# Editing a nanobody against a YcfA-like protein

The target is a YcfA-like protein from Bacillota.

Target sequence: MLLGKWDKLIRDILSENKNLRFDDLSKALIKMGYKEYQPKSGGSHYTYRKEKCMPITLPKQQPMNKAYIELVSNAVKQYLETEG

Starting nanobody, numbered sequentially along the chain: DVQLQASGGGSVQAGGSLRLSCVASQNLSDIYALGWYRQVPGSQRERVALIYIDVAVYAGSVEGRFTISRDNAKNSIYLQMNNLKPEDSAVYYCRAAHGRGYWGQGTQVTVSS

Folding the sequences together gives this model.
């Protein structure tokens, strides 16, 4: 049986796949319950906030810097521990 | 509900090895997120290792020394612990995520210097 899109995305983020794009990370954060806030005028960074979680700031860039992928990977780990 | 039975804890000298086992009451093929956690009295339970499908991630303090694995045919998860240190002493718990979090009973690991 093939994995669903969400399961594949989680797997890719945990493995810190270098081909992950901003849209992949953004979708994952939103699905995990983060709210997206637009950057300030002239800025390029989106802020994601969720109750009882540290905010995550992602730039709209390609290729996505590994440090940002790691931040979202940590959020995935927390999500898997708290959401079941 | 998923029921988990952990075993394999014990006492070992620093530098030694232990292998923890956790047997699930149901087929693991539909349970993507599995993990090992540990707790020292007075502290919060901390993640040691997590396996999602076939991707394993580790706490920095155990990376290179511990290996999580799963054997879906045996409904089992394992934690191979090598080069053990006194700071690895804790009660270890296995966990399965299947709609909610399910925890095994703890197994004590004691590493003496």

All structures and effects here come from computational predictions of the binding interface, not from measurements.

1. Q: How does Y52H/I53K/D54E/R95Y compare with the starting design? In CDR2, Tyr52 hydrogen-bonds to target Asp7 and rests against Ile10, Arg11, Leu14 and Leu80, Ile53 touches target Leu3, and Asp54 forms a salt bridge with target Arg11. In CDR3, Arg95 hydrogen-bonds to the target backbone at Leu80 and Glu81. A: It probably underperforms by a wide margin. No reliable pose emerges, and with several contacts altered together, no single edit can be blamed.

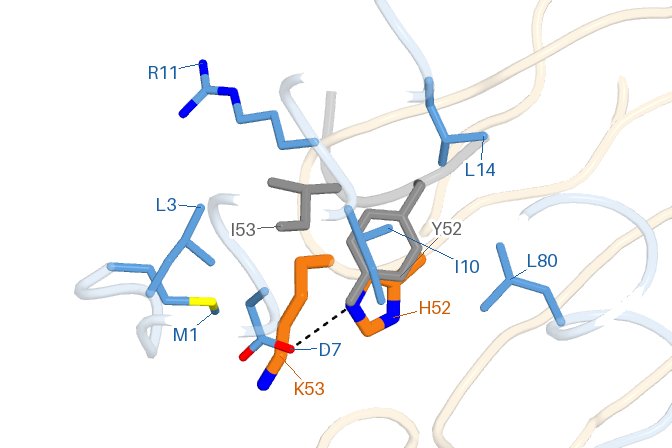
Y52H/I53K near target Leu3, Asp7 and Leu14, with old side chains gray, new ones orange and target residues blue. Throughout, dashed lines are the polar contacts of just the one model drawn; the text counts only contacts that most of the models share.

2. Q: What does I53N/G99R do to affinity? Ile53 lies against target Leu3, while Gly99 in CDR3 grazes target Glu83 and Gly84. A: It lowers predicted affinity sharply, leaving the pose uncertain. Asparagine may suit a greasy leucine neighbor poorly, though the bulky arginine could also be responsible.

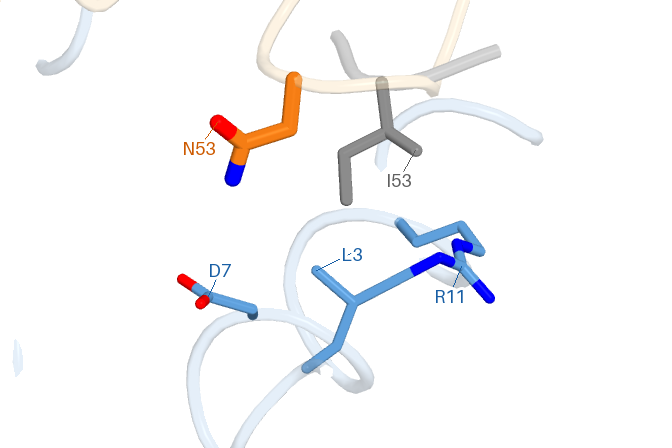
I53N beside target Leu3, Asp7 and Arg11.

3. Q: How does I31Q/I53L rate? Ile31 in CDR1 has no stable target contact, and Ile53 touches target Leu3. A: Beneficial, most likely, and it becomes the running best. Gln31 hydrogen-bonds to target Asp7, and Leu53 reaches both Leu3 and Arg11, although the binder's Tyr32 loses its contacts. An amide suits an acidic partner and leucine keeps position 53 hydrophobic, so either edit could help.

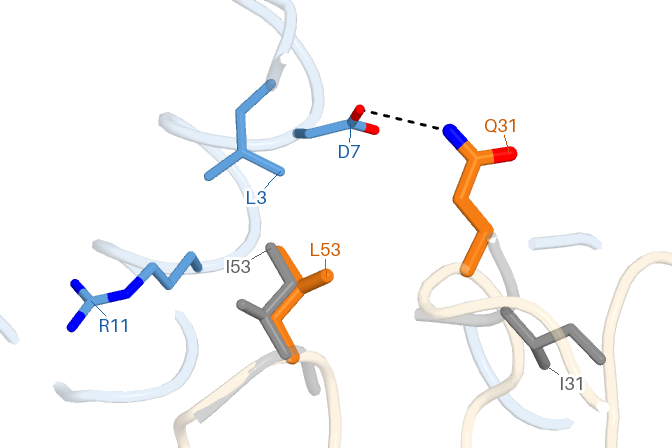
I31Q/I53L beside target Leu3, Asp7 and Arg11.

4. Q: How does Y52F compare with the running best? Tyr52 hydrogen-bonds to target Asp7 and sits against Ile10, Leu14 and Leu80. A: It probably matches it and is not kept. Phe52 gives up the hydrogen bond and Leu14 but contacts target Asp7, Ile10, Arg11 and Leu80, suggesting that the ring matters more than the hydroxyl.

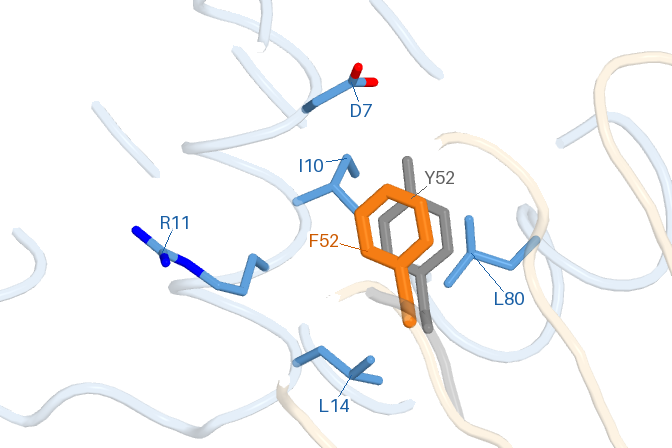
Y52F among target Asp7, Ile10, Arg11, Leu14 and Leu80.

5. Q: What does L50V/G99M do to affinity? Leu50 in CDR2 leans on target Lys77, and Gly99 skims the target's tail, Thr82 to Gly84. A: Predicted affinity falls steeply, with no dependable pose. Valine may be too short to reach the lysine's hydrocarbon stem, or methionine may fit the tail badly.

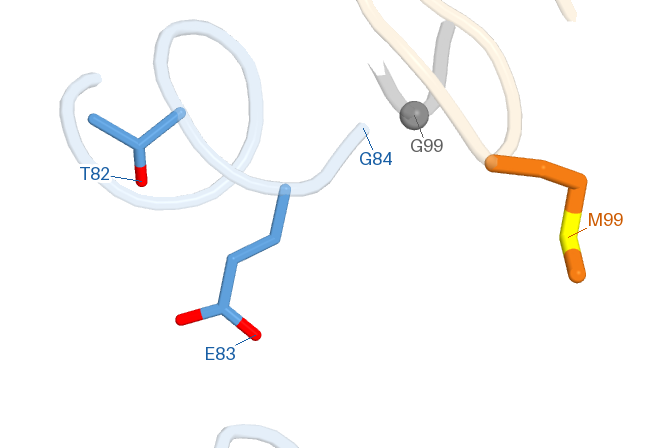
G99M near target Thr82, Glu83 and Gly84.

6. Q: How does D30A rate? Asp30 in CDR1 only brushes target Met1. A: Most likely beneficial, and it is carried forward. Ala30 just grazes target Leu3, so contacts do not explain the gain. Removing a negative charge near the target's hydrophobic N-terminal residues and acidic Asp7 may help.

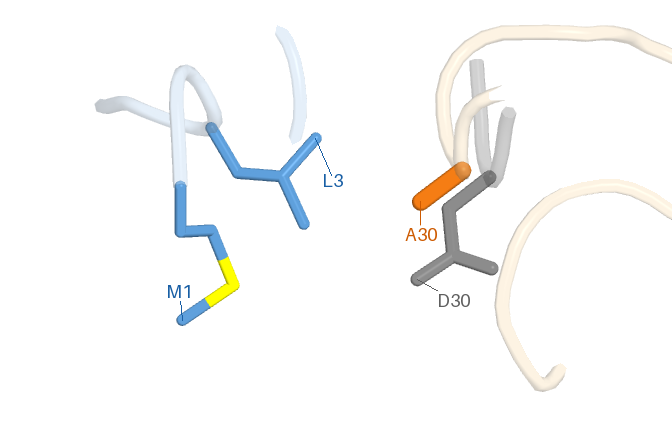
D30A near target Met1 and Leu3.

7. Q: With Ala30 in place, how does Y52F compare? Tyr52 still bonds to target Asp7 and touches Ile10, Arg11, Leu14 and Leu80. A: It probably ties the running best, which stays. Phe52 holds on to target Ile10, Arg11 and Leu80, and the hydroxyl again looks dispensable.

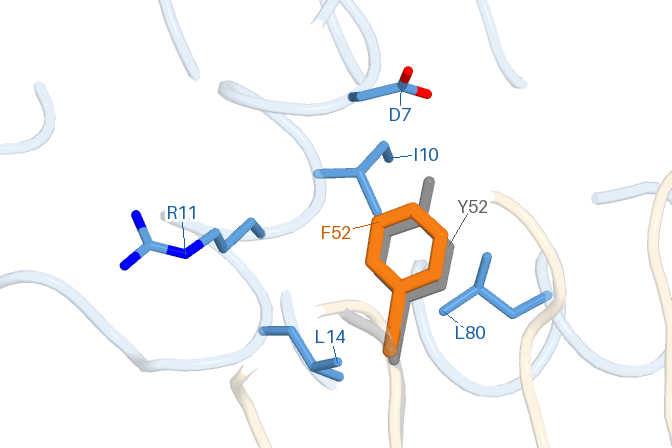
Y52F with target Asp7, Ile10, Arg11, Leu14 and Leu80.

8. Q: What does Y52F/G99H do to affinity? Tyr52 has those same contacts, and Gly99 lightly meets the target's tail. A: Nothing meaningful; predicted affinity holds steady, and neither edit is kept. Phe52 sits as before, while His99 hydrogen-bonds to the backbone of target Glu83. A bond at a chain end, competing with water, may be worth little.

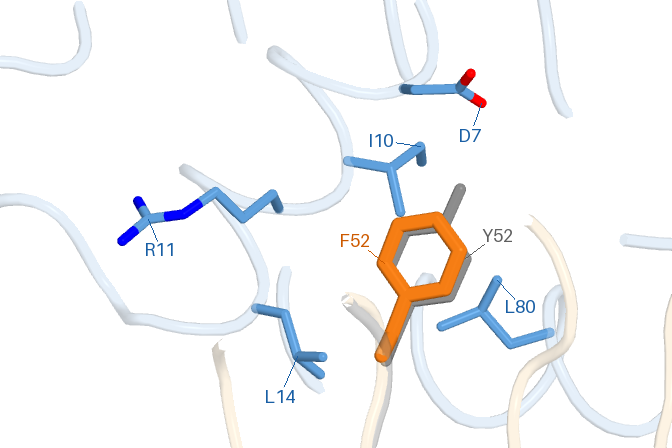
Y52F against target Asp7, Ile10, Arg11, Leu14 and Leu80.

9. Q: How does A30V/L53D/V57I/G99K rate? Ala30 grazes target Leu3, Leu53 contacts Leu3 and Arg11, Val57 in CDR2 touches target Leu14 and Lys77, and Gly99 skims the tail. A: Very harmful, most likely, and the pose becomes unreliable. Putting aspartate beside hydrophobic Leu3 and acidic Asp7 on the target is one plausible cause among the edits.

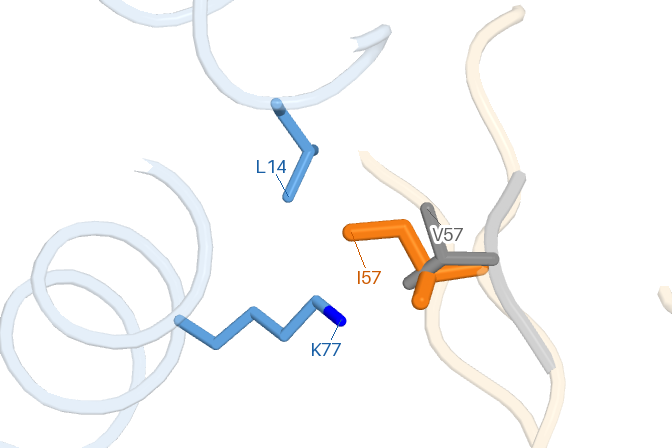
V57I overlaid on the earlier design's pose, with target Leu14 and Lys77.

10. Q: How does A30V/Y52H/V57A/H98S compare with the running best? Ala30 brushes target Leu3, Tyr52 spans target Asp7 to Leu14 plus Leu80, Val57 meets target Leu14 and Lys77, and His98 in CDR3 bonds to target Gly84's backbone. A: It probably falls far short, with no trustworthy pose. Both His52 variants fare badly, hinting that a smaller, polar ring suits this patch poorly, though neither isolates it.

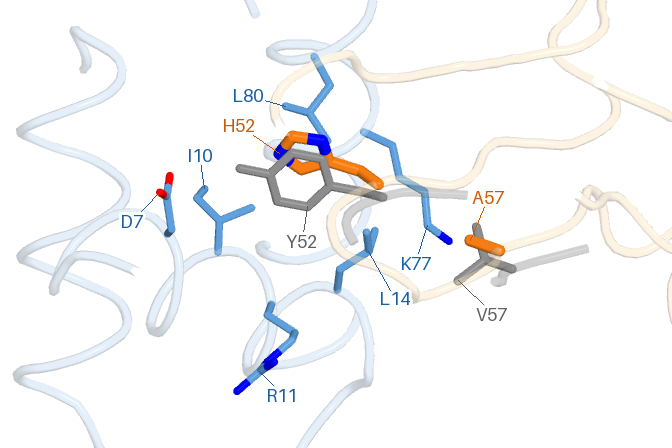
Y52H/V57A near target Asp7, Ile10, Leu14, Lys77 and Leu80.

11. Q: What does Y52F/R95L/G99H/G101A do to affinity? Tyr52 bonds to target Asp7 amid its hydrophobic contacts, Arg95 bonds to target Glu81's backbone, Gly99 skims the tail, and Gly101 in CDR3 has no consistent partner. A: It raises predicted affinity, and all the edits join the running best. Phe52 keeps most of the ring contacts, Leu95 rests on target Glu81, His99 pairs backbone to backbone with target Glu83, and Ala101 grazes target Glu81 and Thr82. The binder's Leu50 also reaches target Leu80. Since Y52F/G99H alone looked neutral, the gain probably involves R95L, G101A or both, perhaps through a snugger fit against the helix end.

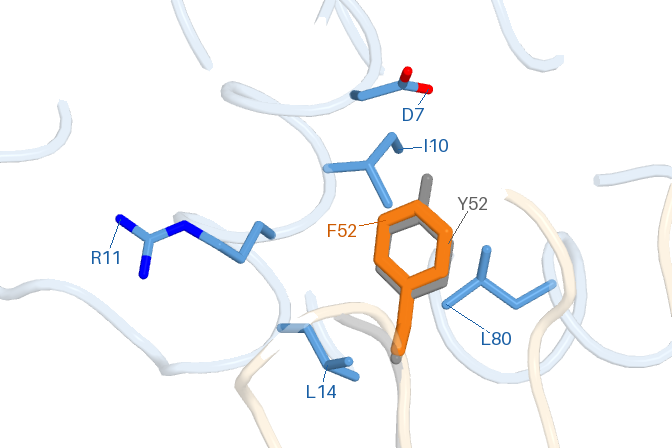
Y52F beside target Asp7, Ile10, Arg11, Leu14 and Leu80.

12. Q: How does F52E/R100L rate? Phe52 lies against target Asp7, Ile10, Arg11 and Leu80, while Arg100 in CDR3 just reaches target Thr82. A: Most likely very harmful, with no settled pose. Glutamate would put a charge against hydrophobic residues and near target Asp7, making it the likelier culprit, though R100L may contribute.

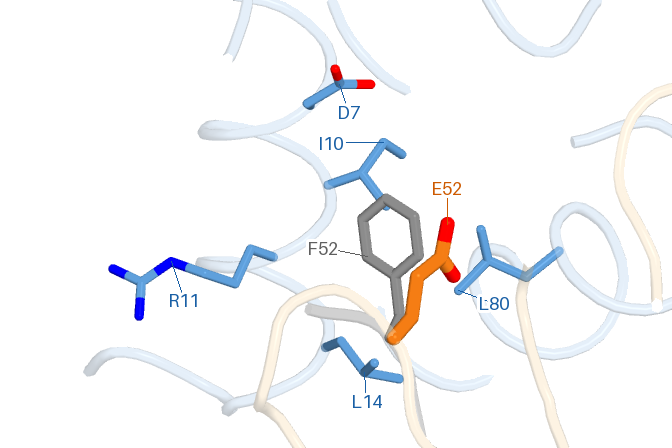
F52E overlaid on the earlier design's pose, near target Asp7, Ile10 and Leu80.

13. Q: How does L53A/D54N/H99S/R100K compare with the running best? Leu53 covers target Leu3, Asp7 and Arg11, Asp54 pairs with Arg11, His99 bonds to target Glu83, and Arg100 grazes target Thr82. A: It probably underperforms badly. Ala53 retains only Arg11, Asn54 and Lys100 have no lasting contact, and Ser99 keeps the backbone bond. The lost salt bridge and reduced packing are the likeliest causes.

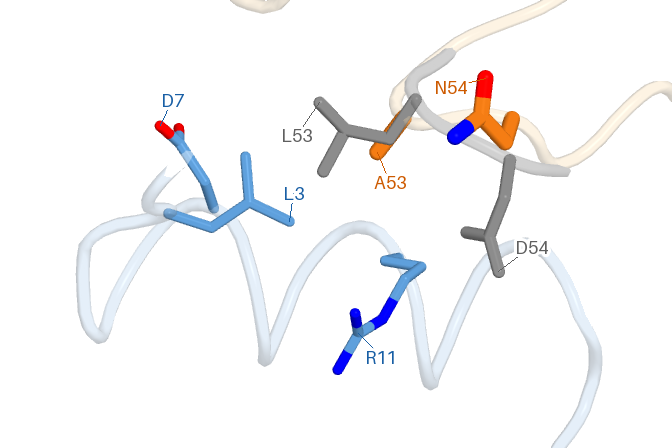
L53A/D54N beside target Leu3, Asp7 and Arg11.

14. Q: What does D54Y/V57Y do to affinity? Asp54 forms the salt bridge with target Arg11, and Val57 touches target Leu14 and Lys77. A: It greatly lowers predicted affinity. Tyr54 finds no stable partner and Tyr57 keeps only Leu14. The binder's Val55 also loses target Leu14 and Ser15, and Leu50 loses target Leu80, suggesting that the bulky rings displace CDR2 besides removing the charge pair.

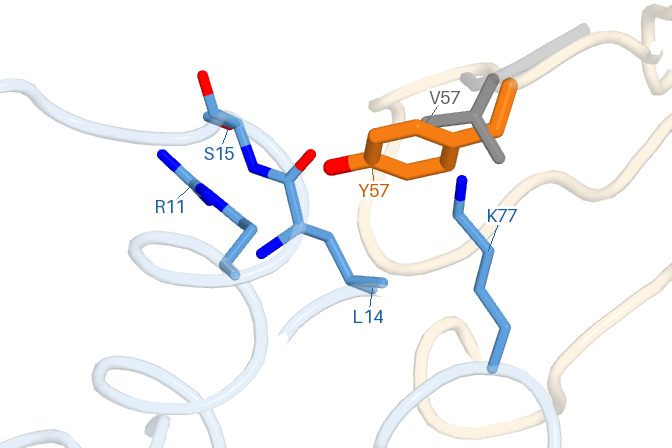
V57Y near target Arg11, Leu14, Ser15 and Lys77.

15. Q: How does Q31G/F52Y/L95R/H99G rate? Gln31 bonds to target Asp7, Phe52 lies against target Asp7, Ile10, Arg11 and Leu80, Leu95 rests on target Glu81, and His99 bonds to target Glu83. A: Strongly harmful, most likely. Tyr52 and Arg95 recover their hydrogen bonds, but Gly31 loses contact, Gly99 only skims the tail, and His98 lets go of target Gly84. Restored hydrogen bonds apparently do not offset these losses. Q31G is a suspect, but it comes with reversals of most of variant 11.

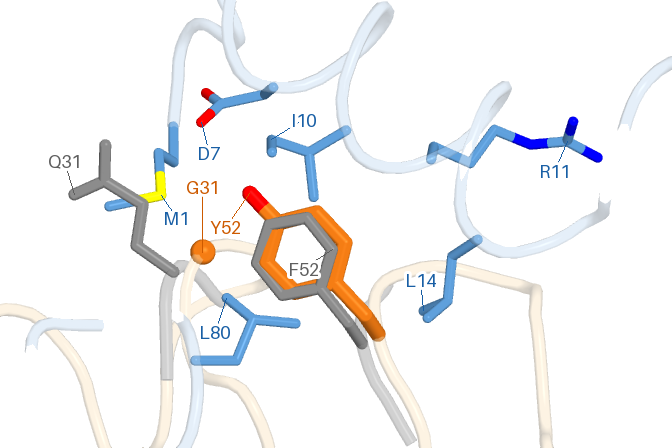
Q31G/F52Y near target Met1, Asp7, Ile10, Arg11 and Leu80.

16. Q: How does F52M compare with the running best? Phe52 touches target Asp7, Ile10, Arg11 and Leu80. A: It probably does far worse, yielding no credible pose. Methionine is hydrophobic but flexible, and may lack the flat surface this site needs.

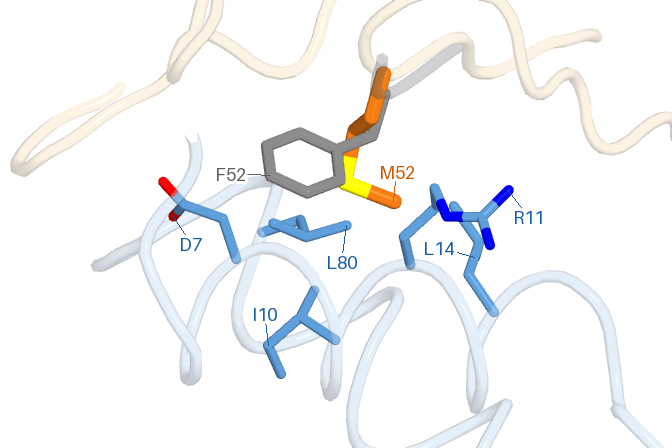
F52M overlaid on the earlier design's pose, near target Ile10, Arg11 and Leu80.

17. Q: What does F52L do to affinity? The same Phe52 ring lies against target Asp7, Ile10, Arg11 and Leu80. A: Predicted affinity drops sharply, and the pose is again uncertain. Together with F52M, this suggests that hydrophobicity alone cannot replace a six-membered aromatic ring.

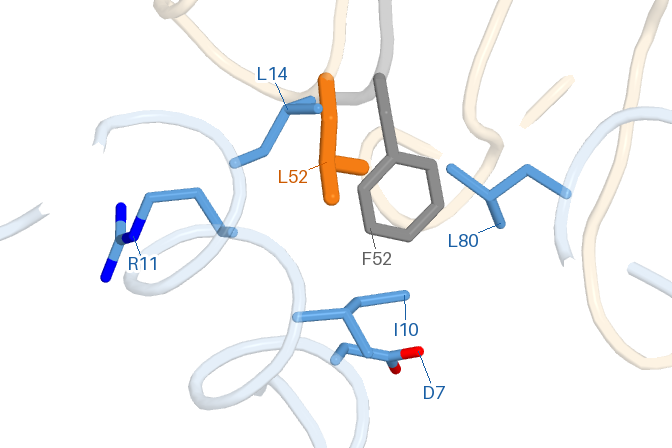
F52L among target Asp7, Ile10, Arg11, Leu14 and Leu80.

18. Q: How does Q31N/V55H rate? Gln31 bonds to target Asp7, and Val55 in CDR2 contacts target Arg11, Leu14 and Ser15. A: Harmful, most likely. Asn31 only brushes Asp7, and His55 keeps Leu14 and Ser15 but loses Arg11. The shorter amide seems unable to make the bond, though either edit could account for the drop.

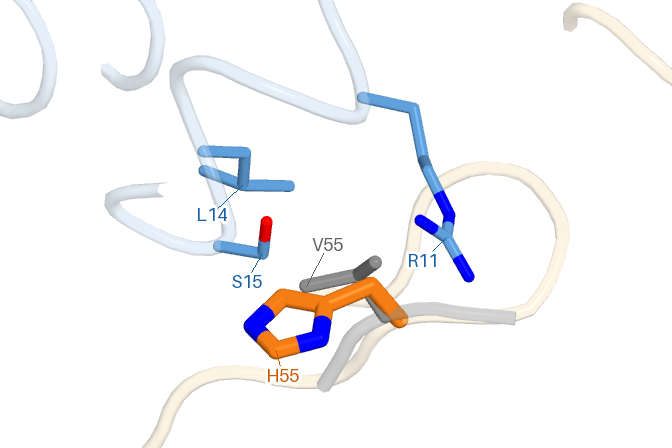
V55H beside target Arg11, Leu14 and Ser15.

The best design overall is variant 11, which carries D30A/I31Q/Y52F/I53L/R95L/G99H/G101A. It is predicted to bind far better than the start, with a confidently modelled interface.

Final sequence: DVQLQASGGGSVQAGGSLRLSCVASQNLSAQYALGWYRQVPGSQRERVALIFLDVAVYAGSVEGRFTISRDNAKNSIYLQMNNLKPEDSAVYYCLAAHHRAYWGQGTQVTVSS

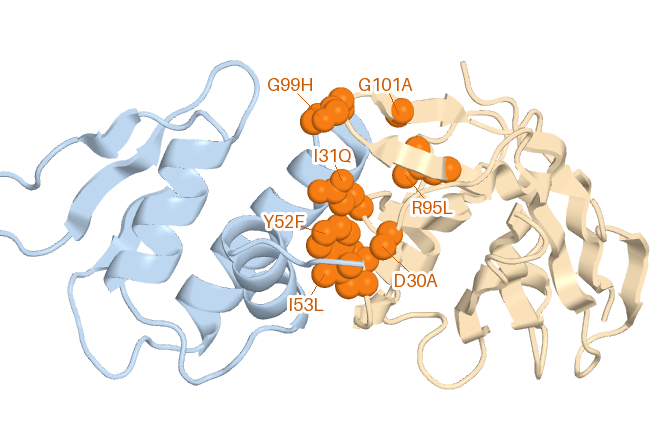
The final complex, target pale blue and binder pale orange, with side chains that differ from the start as orange spheres.

The predictions favor a binder centered on phenylalanine or tyrosine at position 52, against target Ile10, Arg11 and Leu80. Around it they favor leucine at 53 for target Leu3, aspartate at 54 for target Arg11, a glutamine long enough to reach target Asp7 at 31, and alanine over aspartate at 30. Leu50, Val55 and Val57 supply compact hydrophobic contacts with target Leu14, Lys77 and Leu80.

Near the target's C-terminus, the favored design pairs Leu95 with Ala101, while His98 and His99 bond to the target backbone. Framework residues Tyr37 and Arg47, never edited, hold target Glu81 with a hydrogen bond and a salt bridge.

The clearest thing to avoid is a nonaromatic residue at 52. The predictions also disfavor histidine there, polar or tiny side chains at 53, losing the charge at 54, shortening Gln31 and crowding CDR2 with extra rings, though those lessons come only from combined edits.